# Nanobody substitutions at an enoyl-CoA hydratase interface

The target is enoyl-CoA hydratase from Enterococcaceae.

Target sequence: MKFLNPENRIGKTIEELSEGDSISLTETIEDNQLLLYLGLSNDANPLFIQHDFSQKTEYGRPIVPTILLMGTISSAISKHLPGAGSNIVNFSFNLIKPVYHYETLTYHFEVIQIDKMKDVVTLSVTAENFEDERVLDSVVMVRPPKLVQMIEDSQ

Starting nanobody, numbered sequentially along the chain: DVQLVESGGGSVQAGGSLRLSCAASGKTKFILAMGWFRQAPGKEREGVAAGATKNGRTYYADSVKGRFTVSLDNAENTVYLQMNSLKPEDTALYYCAASYISYPGQLDPEDYDYWGQGTQVTVSS

Computed backbone of the complex, before any changes:
């Protein structure tokens, strides 16, 4: 039987990963994602949503919540590197520049360390805006998926 | 909202050369990879060659290494495939593809978001 649903595909196990494995992706934060964050988190910080408040700050207009940027990083890890079944176990994040609504970022992910004894890989993550300015750095420690497969006949 | 248009296909004798081109239009500024795929009758679509738009790295299937060269013109949003030393087994429908992701060795069709209609390449013995 063929599986036609790619979301059920297991990502790379720790044995399939190598230092230097990488992926880049482009993502835009739009208003619908902000509304979902507000509803999920109940975080109505006026810095994220109110122009009158934000124009009085150093930012000048509403900014994207840091958690949404972290969410994009988490989603990419779950989809691509290592992929489905990955579990983030440590997440260090530095926002270097504010990100505004409808800005598009290019994210770069790289495996910088593999610890087979602890079953953990470390990813370096950076992102740039369209002006090629660095806006964030992150280091994410991930437990890759392990093969949990149907038992095959082992004759 | 990205459209890809291939050109340059045709018929050639074994040992000959062809150059394919693919122009992208629409929302092209966020494309991170462009590549070439092919499908021969009765076979699955397979990756041939691809390039990353930001760092210029290129990747090739083993069957075409040394014979094919992919190049990108980011100013024109165009990817090229120079095919040299063509063999009858290179006969296929060749597709251009584009992606909003990029990784080394990106030759899996499932990782490409946009596709052209294809251009036929026929190599006779």

All structures and effects on binding here are computed, not measured, and each outcome reflects how a structure prediction model rates the interface.

## CDR3 and the neighbouring loops

Round 1 makes Ile101Ser + Glu110Tyr in CDR3, and predicted affinity falls. In the starting design, Ile101 rests against target Ile23, Leu25 and His80, while Glu110 forms a salt bridge with target Arg9. The variant cannot be placed reliably on the target. Losing either the hydrophobic side chain or the negative charge could be responsible, and the starting design remains the current lead.

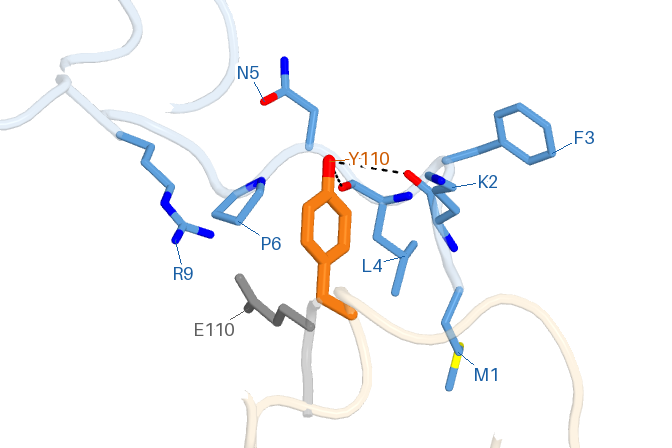
Glu110Tyr is shown near target Lys2, Pro6 and Arg9, with the old side chain gray, the new one orange and target residues blue. Each close-up shows one of several predicted models, with close polar atoms joined by dashes; the description keeps to bonds found in a majority of the models.

In round 2, the CDR3 substitution Tyr103Arg leaves predicted binding about the same. Arginine keeps the tyrosine's contact with target Ile23 and adds a hydrogen bond to target His80. Its long aliphatic stem may stand in for the ring, but the extra bond brings no evident gain, so Tyr103 stays.

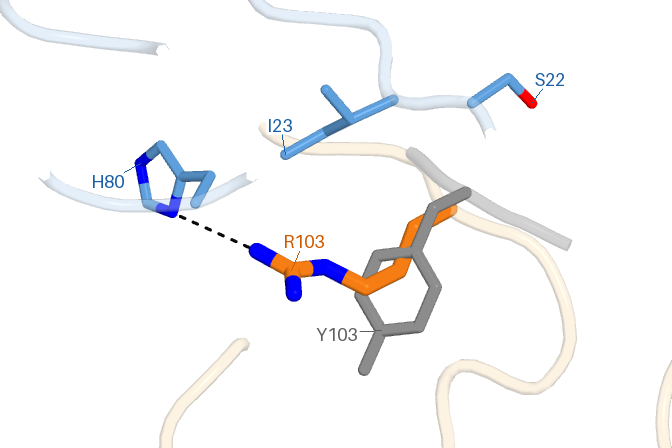
Tyr103Arg is shown with target Ser22, Ile23 and His80.

Round 3 pairs Arg57Lys + Pro104Leu, in CDR2 and CDR3, and is expected to hurt binding. Arg57 has no lasting contact with the target, and Pro104 only grazes target Ser22, yet the variant has no dependable binding mode. The contacts do not explain this result, and neither substitution is kept.

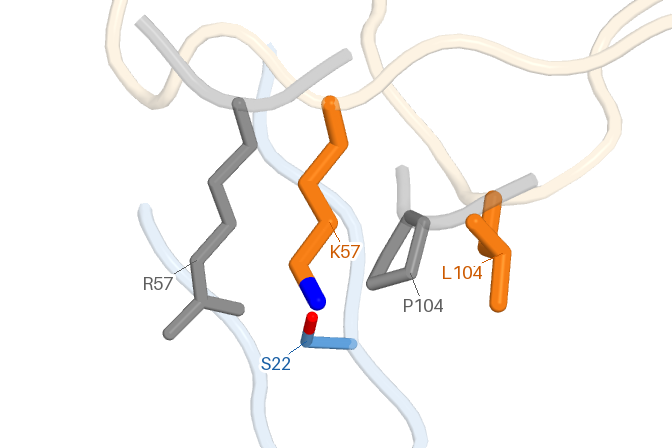
Arg57Lys + Pro104Leu is shown with target Ser22.

## CDR1, the target strand and the target's Phe130 loop

Round 4 tests Lys29Arg in CDR1, and the predicted effect is neutral. Both long, positively charged side chains lie against target Phe130. A salt bridge appears elsewhere, between binder Lys54 and target Glu128, without a net benefit. The current lead keeps its lysine.

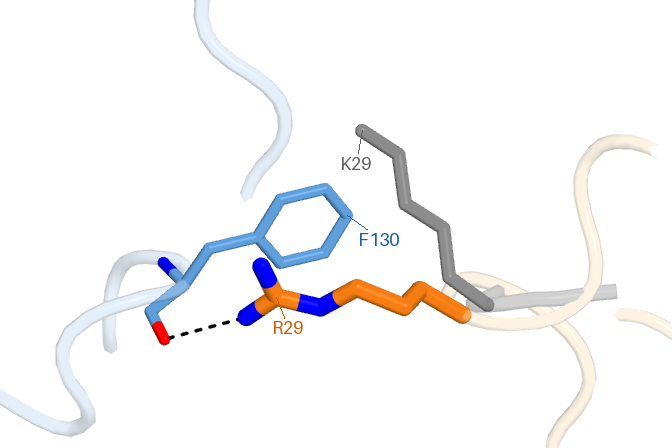
Lys29Arg is shown beside target Phe130.

With Leu32Thr + Glu110Gln, in CDR1 and CDR3, the round 5 variant is predicted to bind worse and is dropped. Leu32 covers target Ser24, Leu25 and Thr106, all in strands. Threonine is shorter and more polar, and glutamine lacks the charge that pairs Glu110 with target Arg9. Either loss could matter, and there is no trustworthy model of the new contacts.

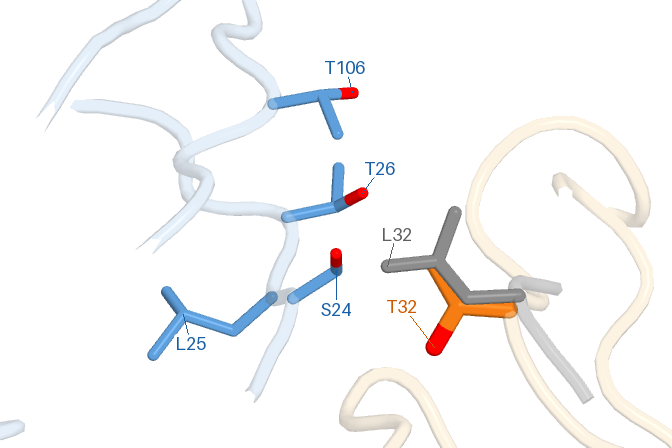
Leu32Thr is shown with target Ser24, Leu25, Thr26 and Thr106.

Round 6 introduces Phe30Leu + Ser102Arg, which is inferior by the score. Phe30 in CDR1 sits against target Thr26, Thr104 and Phe130, and Ser102 in CDR3 shares a main-chain hydrogen bond with target Ser24. Leucine offers less surface than the ring, and a bulky arginine might disturb the backbone pairing. The variant's position is too uncertain to support either reading, and it is discarded.

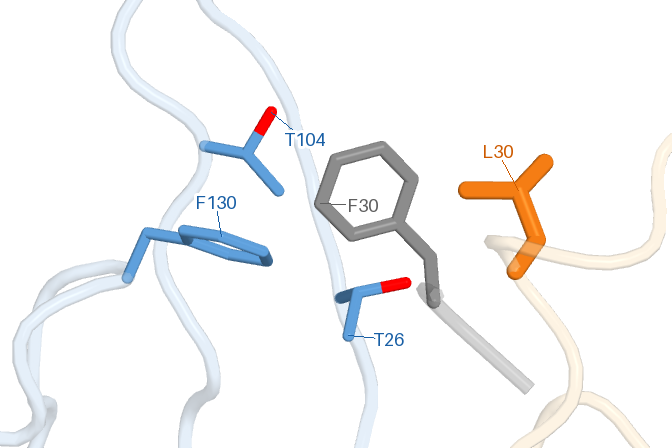
Phe30Leu is shown with target Thr26, Thr104 and Phe130.

For Leu32Ser + Ile101Phe in round 7, the predicted effect is negative. Both original side chains touch target Leu25, one from CDR1 and the other from CDR3. Serine removes most of the nonpolar surface at position 32, while phenylalanine may fit poorly beside target Ile23 and His80. No convincing complex emerges, and the current lead stands.

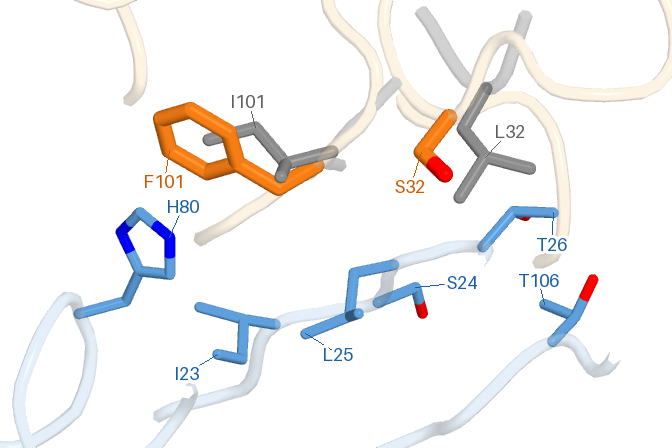
Leu32Ser + Ile101Phe is shown with target Ile23 to Thr26, His80 and Thr106.

Round 8 combines Lys29Arg + Phe30Pro in CDR1, and predicted affinity falls. The original pair lies against target Phe130, whereas the variant has no well-defined placement and is not kept. Because Lys29Arg alone is neutral in this same background, proline is the likely cause. It restricts the backbone and removes an amide hydrogen, either of which could unsettle the loop near target Thr26.

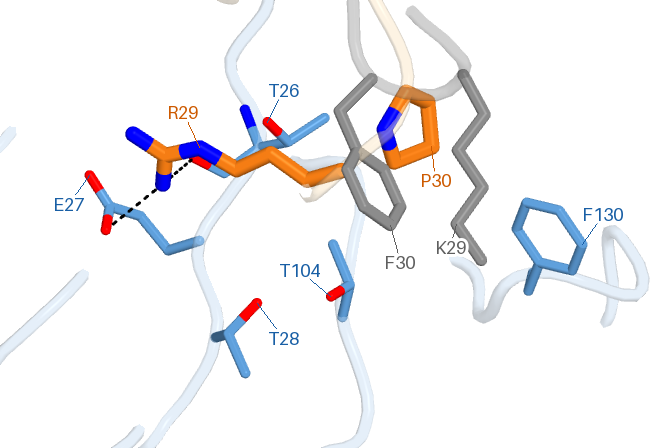
Lys29Arg + Phe30Pro is shown with target Thr26 to Thr28, Thr104 and Phe130.

In round 9, Phe30His + Leu32Asn is about level with the current lead by the score. His30 still touches target Thr26 and trades the contacts with target Thr104 and Phe130 for a hydrogen bond to target Thr28. Asn32 leaves target Thr106, stays against target Ser24 and Leu25, and hydrogen-bonds to target Ser24 and Thr26.

Elsewhere, binder Tyr103 gains packing and a hydrogen bond with target His80, while binder Ile101 loses contact with target Ile23. Polar bonds to this hydroxyl-rich surface seem to offset the lost packing, but the pair is not adopted.

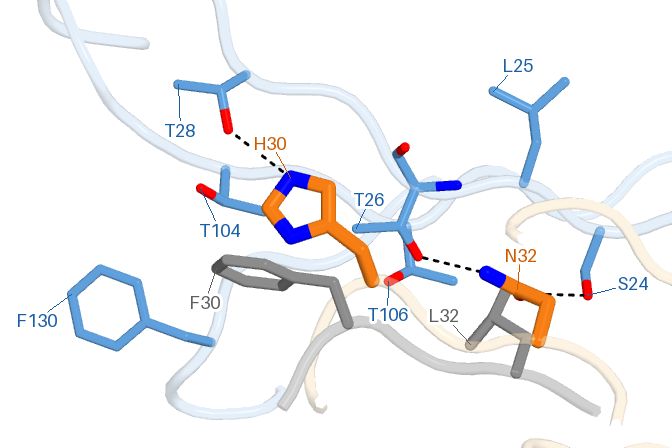
Phe30His + Leu32Asn is shown with target Ser24 to Thr26, Thr28, Thr104, Thr106 and Phe130.

Round 10 makes the single substitution Phe30Gln, which is expected to help binding. Glutamine keeps the contacts with target Thr26 and Thr104 and gives up the one with target Phe130, and its backbone now hydrogen-bonds to target Thr26. A flexible, polar side chain may suit these threonines and let the CDR1 main chain settle against the strand. This variant becomes the current lead.

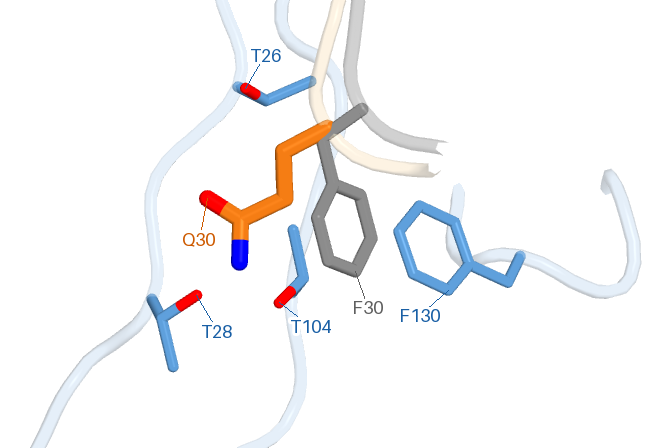
Phe30Gln is shown with target Thr26, Thr28, Thr104 and Phe130.

Lys29Val + Gln30His, in round 11, is predicted to bind worse. Valine lacks the reach and charge of the lysine beside target Phe130, and histidine may not preserve the backbone hydrogen bond from Gln30 to target Thr26. The variant cannot be modelled in place with confidence, and the two effects remain unseparated. Lys29 and Gln30 stay.

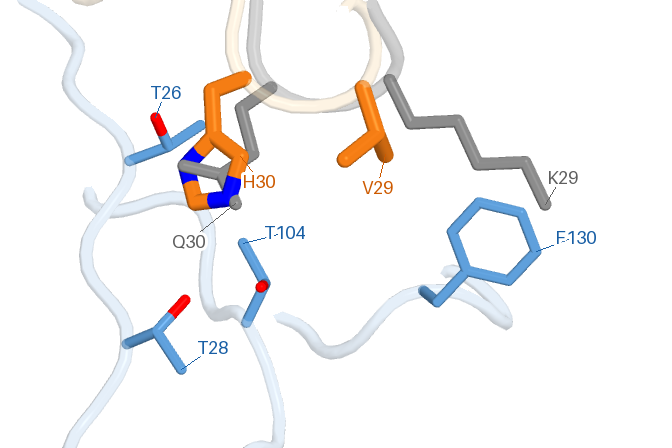
Lys29Val + Gln30His is shown with target Thr26, Thr28, Thr104 and Phe130.

## CDR1 and CDR3 along target Ser22 to Glu27

Round 12 brings Lys29Arg + Tyr100Gln, and predicted affinity rises. Arg29 still lies against target Phe130 and now hydrogen-bonds to its backbone. In CDR3, Gln100 retains the tyrosine's main-chain pairing with target Thr26 and adds a side-chain hydrogen bond to that residue. Lys29Arg is neutral in round 4, but there it has Phe30 as a neighbour and lacks this bond, so either substitution may contribute here. Both enter the current lead.

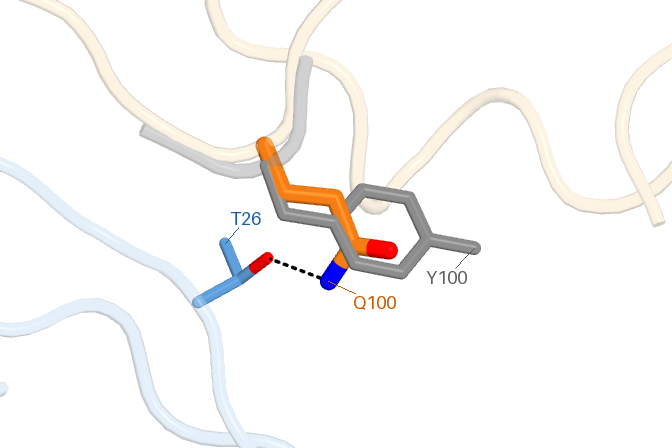
Tyr100Gln is shown beside target Thr26.

In round 13, the predicted effect of Arg29Pro + Leu32Thr in CDR1 is strongly negative. Proline cannot reproduce the arginine's hydrogen bond to target Phe130, and threonine probably covers less of target Ser24, Leu25, Thr26 and Thr106 than leucine does. The variant yields no reliable bound arrangement and is rejected, with the blame left undivided.

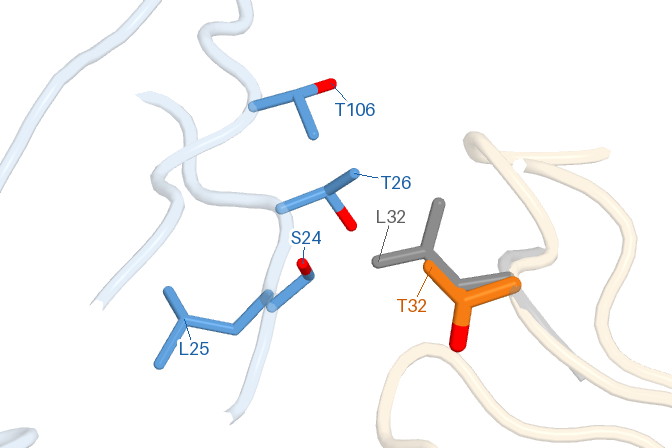
Leu32Thr is shown near target Ser24 to Thr26 and Thr106, with the variant laid onto the earlier design's pose.

Round 14 tests Pro104Asn in CDR3, and predicted affinity is essentially unchanged. The proline's marginal contact with target Ser22 disappears, and asparagine finds no stable partner. This suggests that neither the contact nor the rigid ring is essential. The current lead is unchanged.

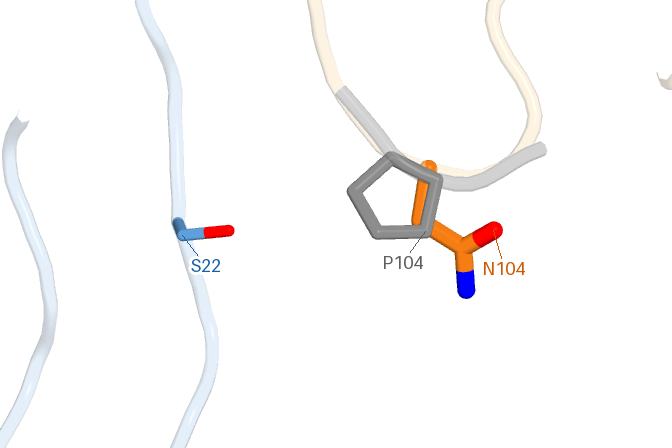
Pro104Asn is shown with target Ser22.

Ile101Thr + Tyr103Gly, the CDR3 pair in round 15, is predicted to bind far worse and is set aside. In the current lead both residues touch target Ile23, and Ile101 also meets target His80. Threonine puts a hydroxyl into this contact, while glycine removes the ring and loosens the backbone. Lost hydrophobic cover is a plausible cause, although the new complex is too uncertain to show it.

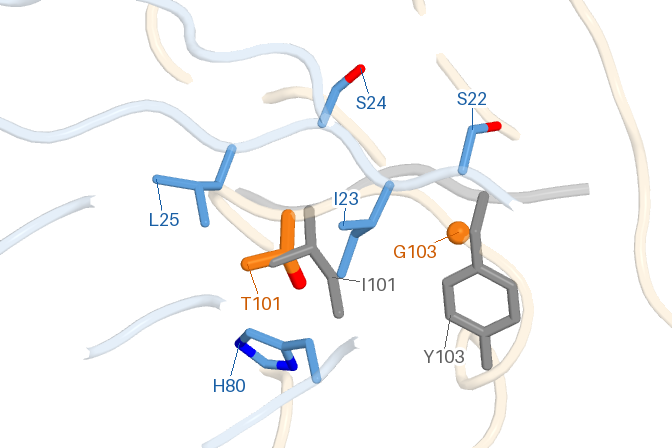
Ile101Thr + Tyr103Gly is shown with target Ser22 to Leu25 and His80.

Round 16 makes Gln100Arg + Pro104Asn in CDR3, and the variant is superior by the score. Arg100 keeps the main-chain pairing with target Thr26. In place of the glutamine's side-chain bond, it hydrogen-bonds to that residue's backbone and forms a salt bridge with target Glu27. Asn104 makes no persistent contact and is neutral alone in round 14, so the gain most likely comes from arginine meeting a complementary charge. Both substitutions are carried forward.

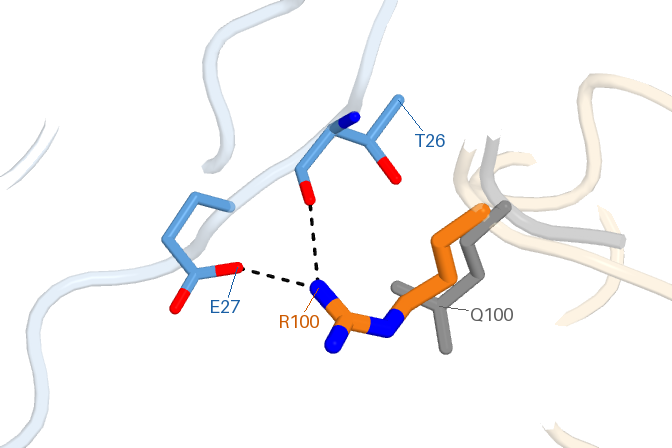
Gln100Arg is shown with target Thr26 and Glu27.

In round 17, Ile101Val + Tyr103His is expected to hurt binding. Valine, one carbon smaller, still reaches target Ile23 and His80 but no longer touches target Leu25. Histidine keeps the tyrosine's contact with target Ile23, using a smaller and more polar ring. Thinner hydrophobic packing from CDR3 may explain the decline, though neither substitution is tested alone. The current lead is retained.

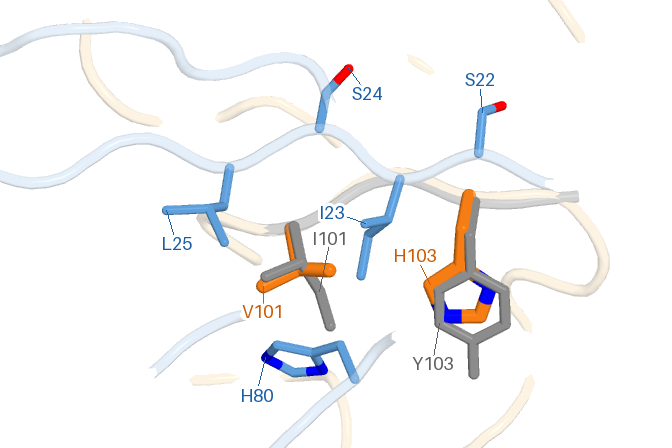
Ile101Val + Tyr103His is shown with target Ser22 to Leu25 and His80.

Round 18 places Gln30Tyr + Leu32Asn in CDR1, and predicted affinity falls. Tyr30 lies against target Thr26 and Glu27 and hydrogen-bonds to target Thr28, but lacks the glutamine's backbone bond. Asn32 stays on target Ser24 and Leu25 and bonds to target Thr26, while losing target Thr106.

The nanobody also shifts. Its Asn104 gains a hydrogen bond to the backbone of target Ser22, but Arg29 loses its bond to target Phe130 and Arg100 loses its bonds to target Thr26. The new contacts apparently fail to compensate, and the pair is not kept.

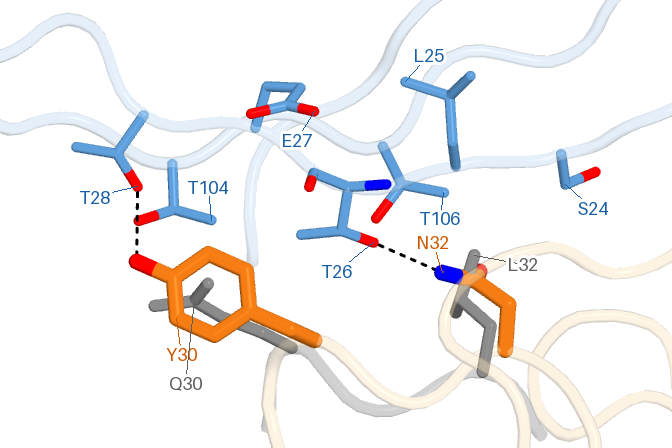
Gln30Tyr + Leu32Asn is shown with target Ser24 to Thr28, Thr104 and Thr106.

## The whole interface

The best design is the lead from round 16, which carries Lys29Arg + Phe30Gln + Tyr100Arg + Pro104Asn. It is predicted to bind far better than the starting nanobody, with moderate confidence in the modelled interface.

Final sequence: DVQLVESGGGSVQAGGSLRLSCAASGKTRQILAMGWFRQAPGKEREGVAAGATKNGRTYYADSVKGRFTVSLDNAENTVYLQMNSLKPEDTALYYCAASRISYNGQLDPEDYDYWGQGTQVTVSS

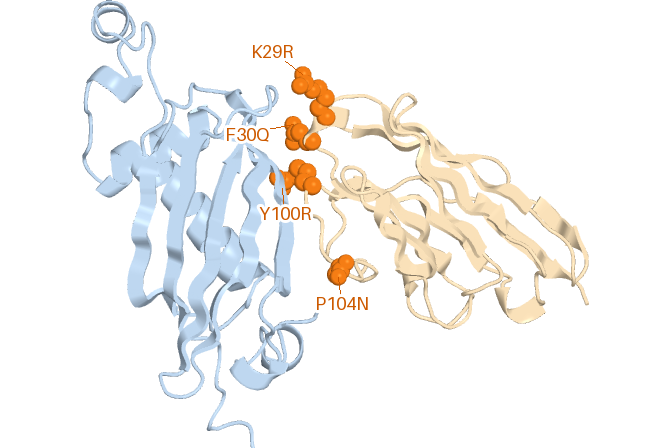
The whole final complex is shown with the target pale blue, the binder pale orange and the side chains that differ from the start as orange spheres.

The predictions favor a binder that pairs its backbone with the target strand from Ser22 to Glu27. Binder positions 100 and 102 make main-chain hydrogen bonds with target Thr26 and Ser24, respectively, and the backbone of position 30 also bonds to target Thr26. Glutamine is the best-supported residue at 30. Long, basic side chains appear to suit two further sites, with Arg100 reaching target Glu27 and Arg29 reaching the backbone of target Phe130, although a separate benefit from Arg29 is not established.

Around these bonds, the predictions favor hydrophobic cover: Leu32 over target Leu25 and Thr106, Ile101 against target Ile23, Leu25 and His80, and a large residue such as tyrosine or arginine at 103 against target Ile23. Binder position 104 accepts proline or asparagine. Glu110 is retained, but its starting salt bridge is not among the final contacts.

The predictions disfavor variants with proline at 29 or 30, serine or threonine at 32, or any tested replacement of Ile101, though this evidence comes from paired substitutions. Asparagine at 32 is tolerated in one pairing and accompanies a decline in another. An added hydrogen bond does not by itself raise predicted affinity, and the favored designs gain polar contacts while keeping both the strand pairing and the central hydrophobic packing.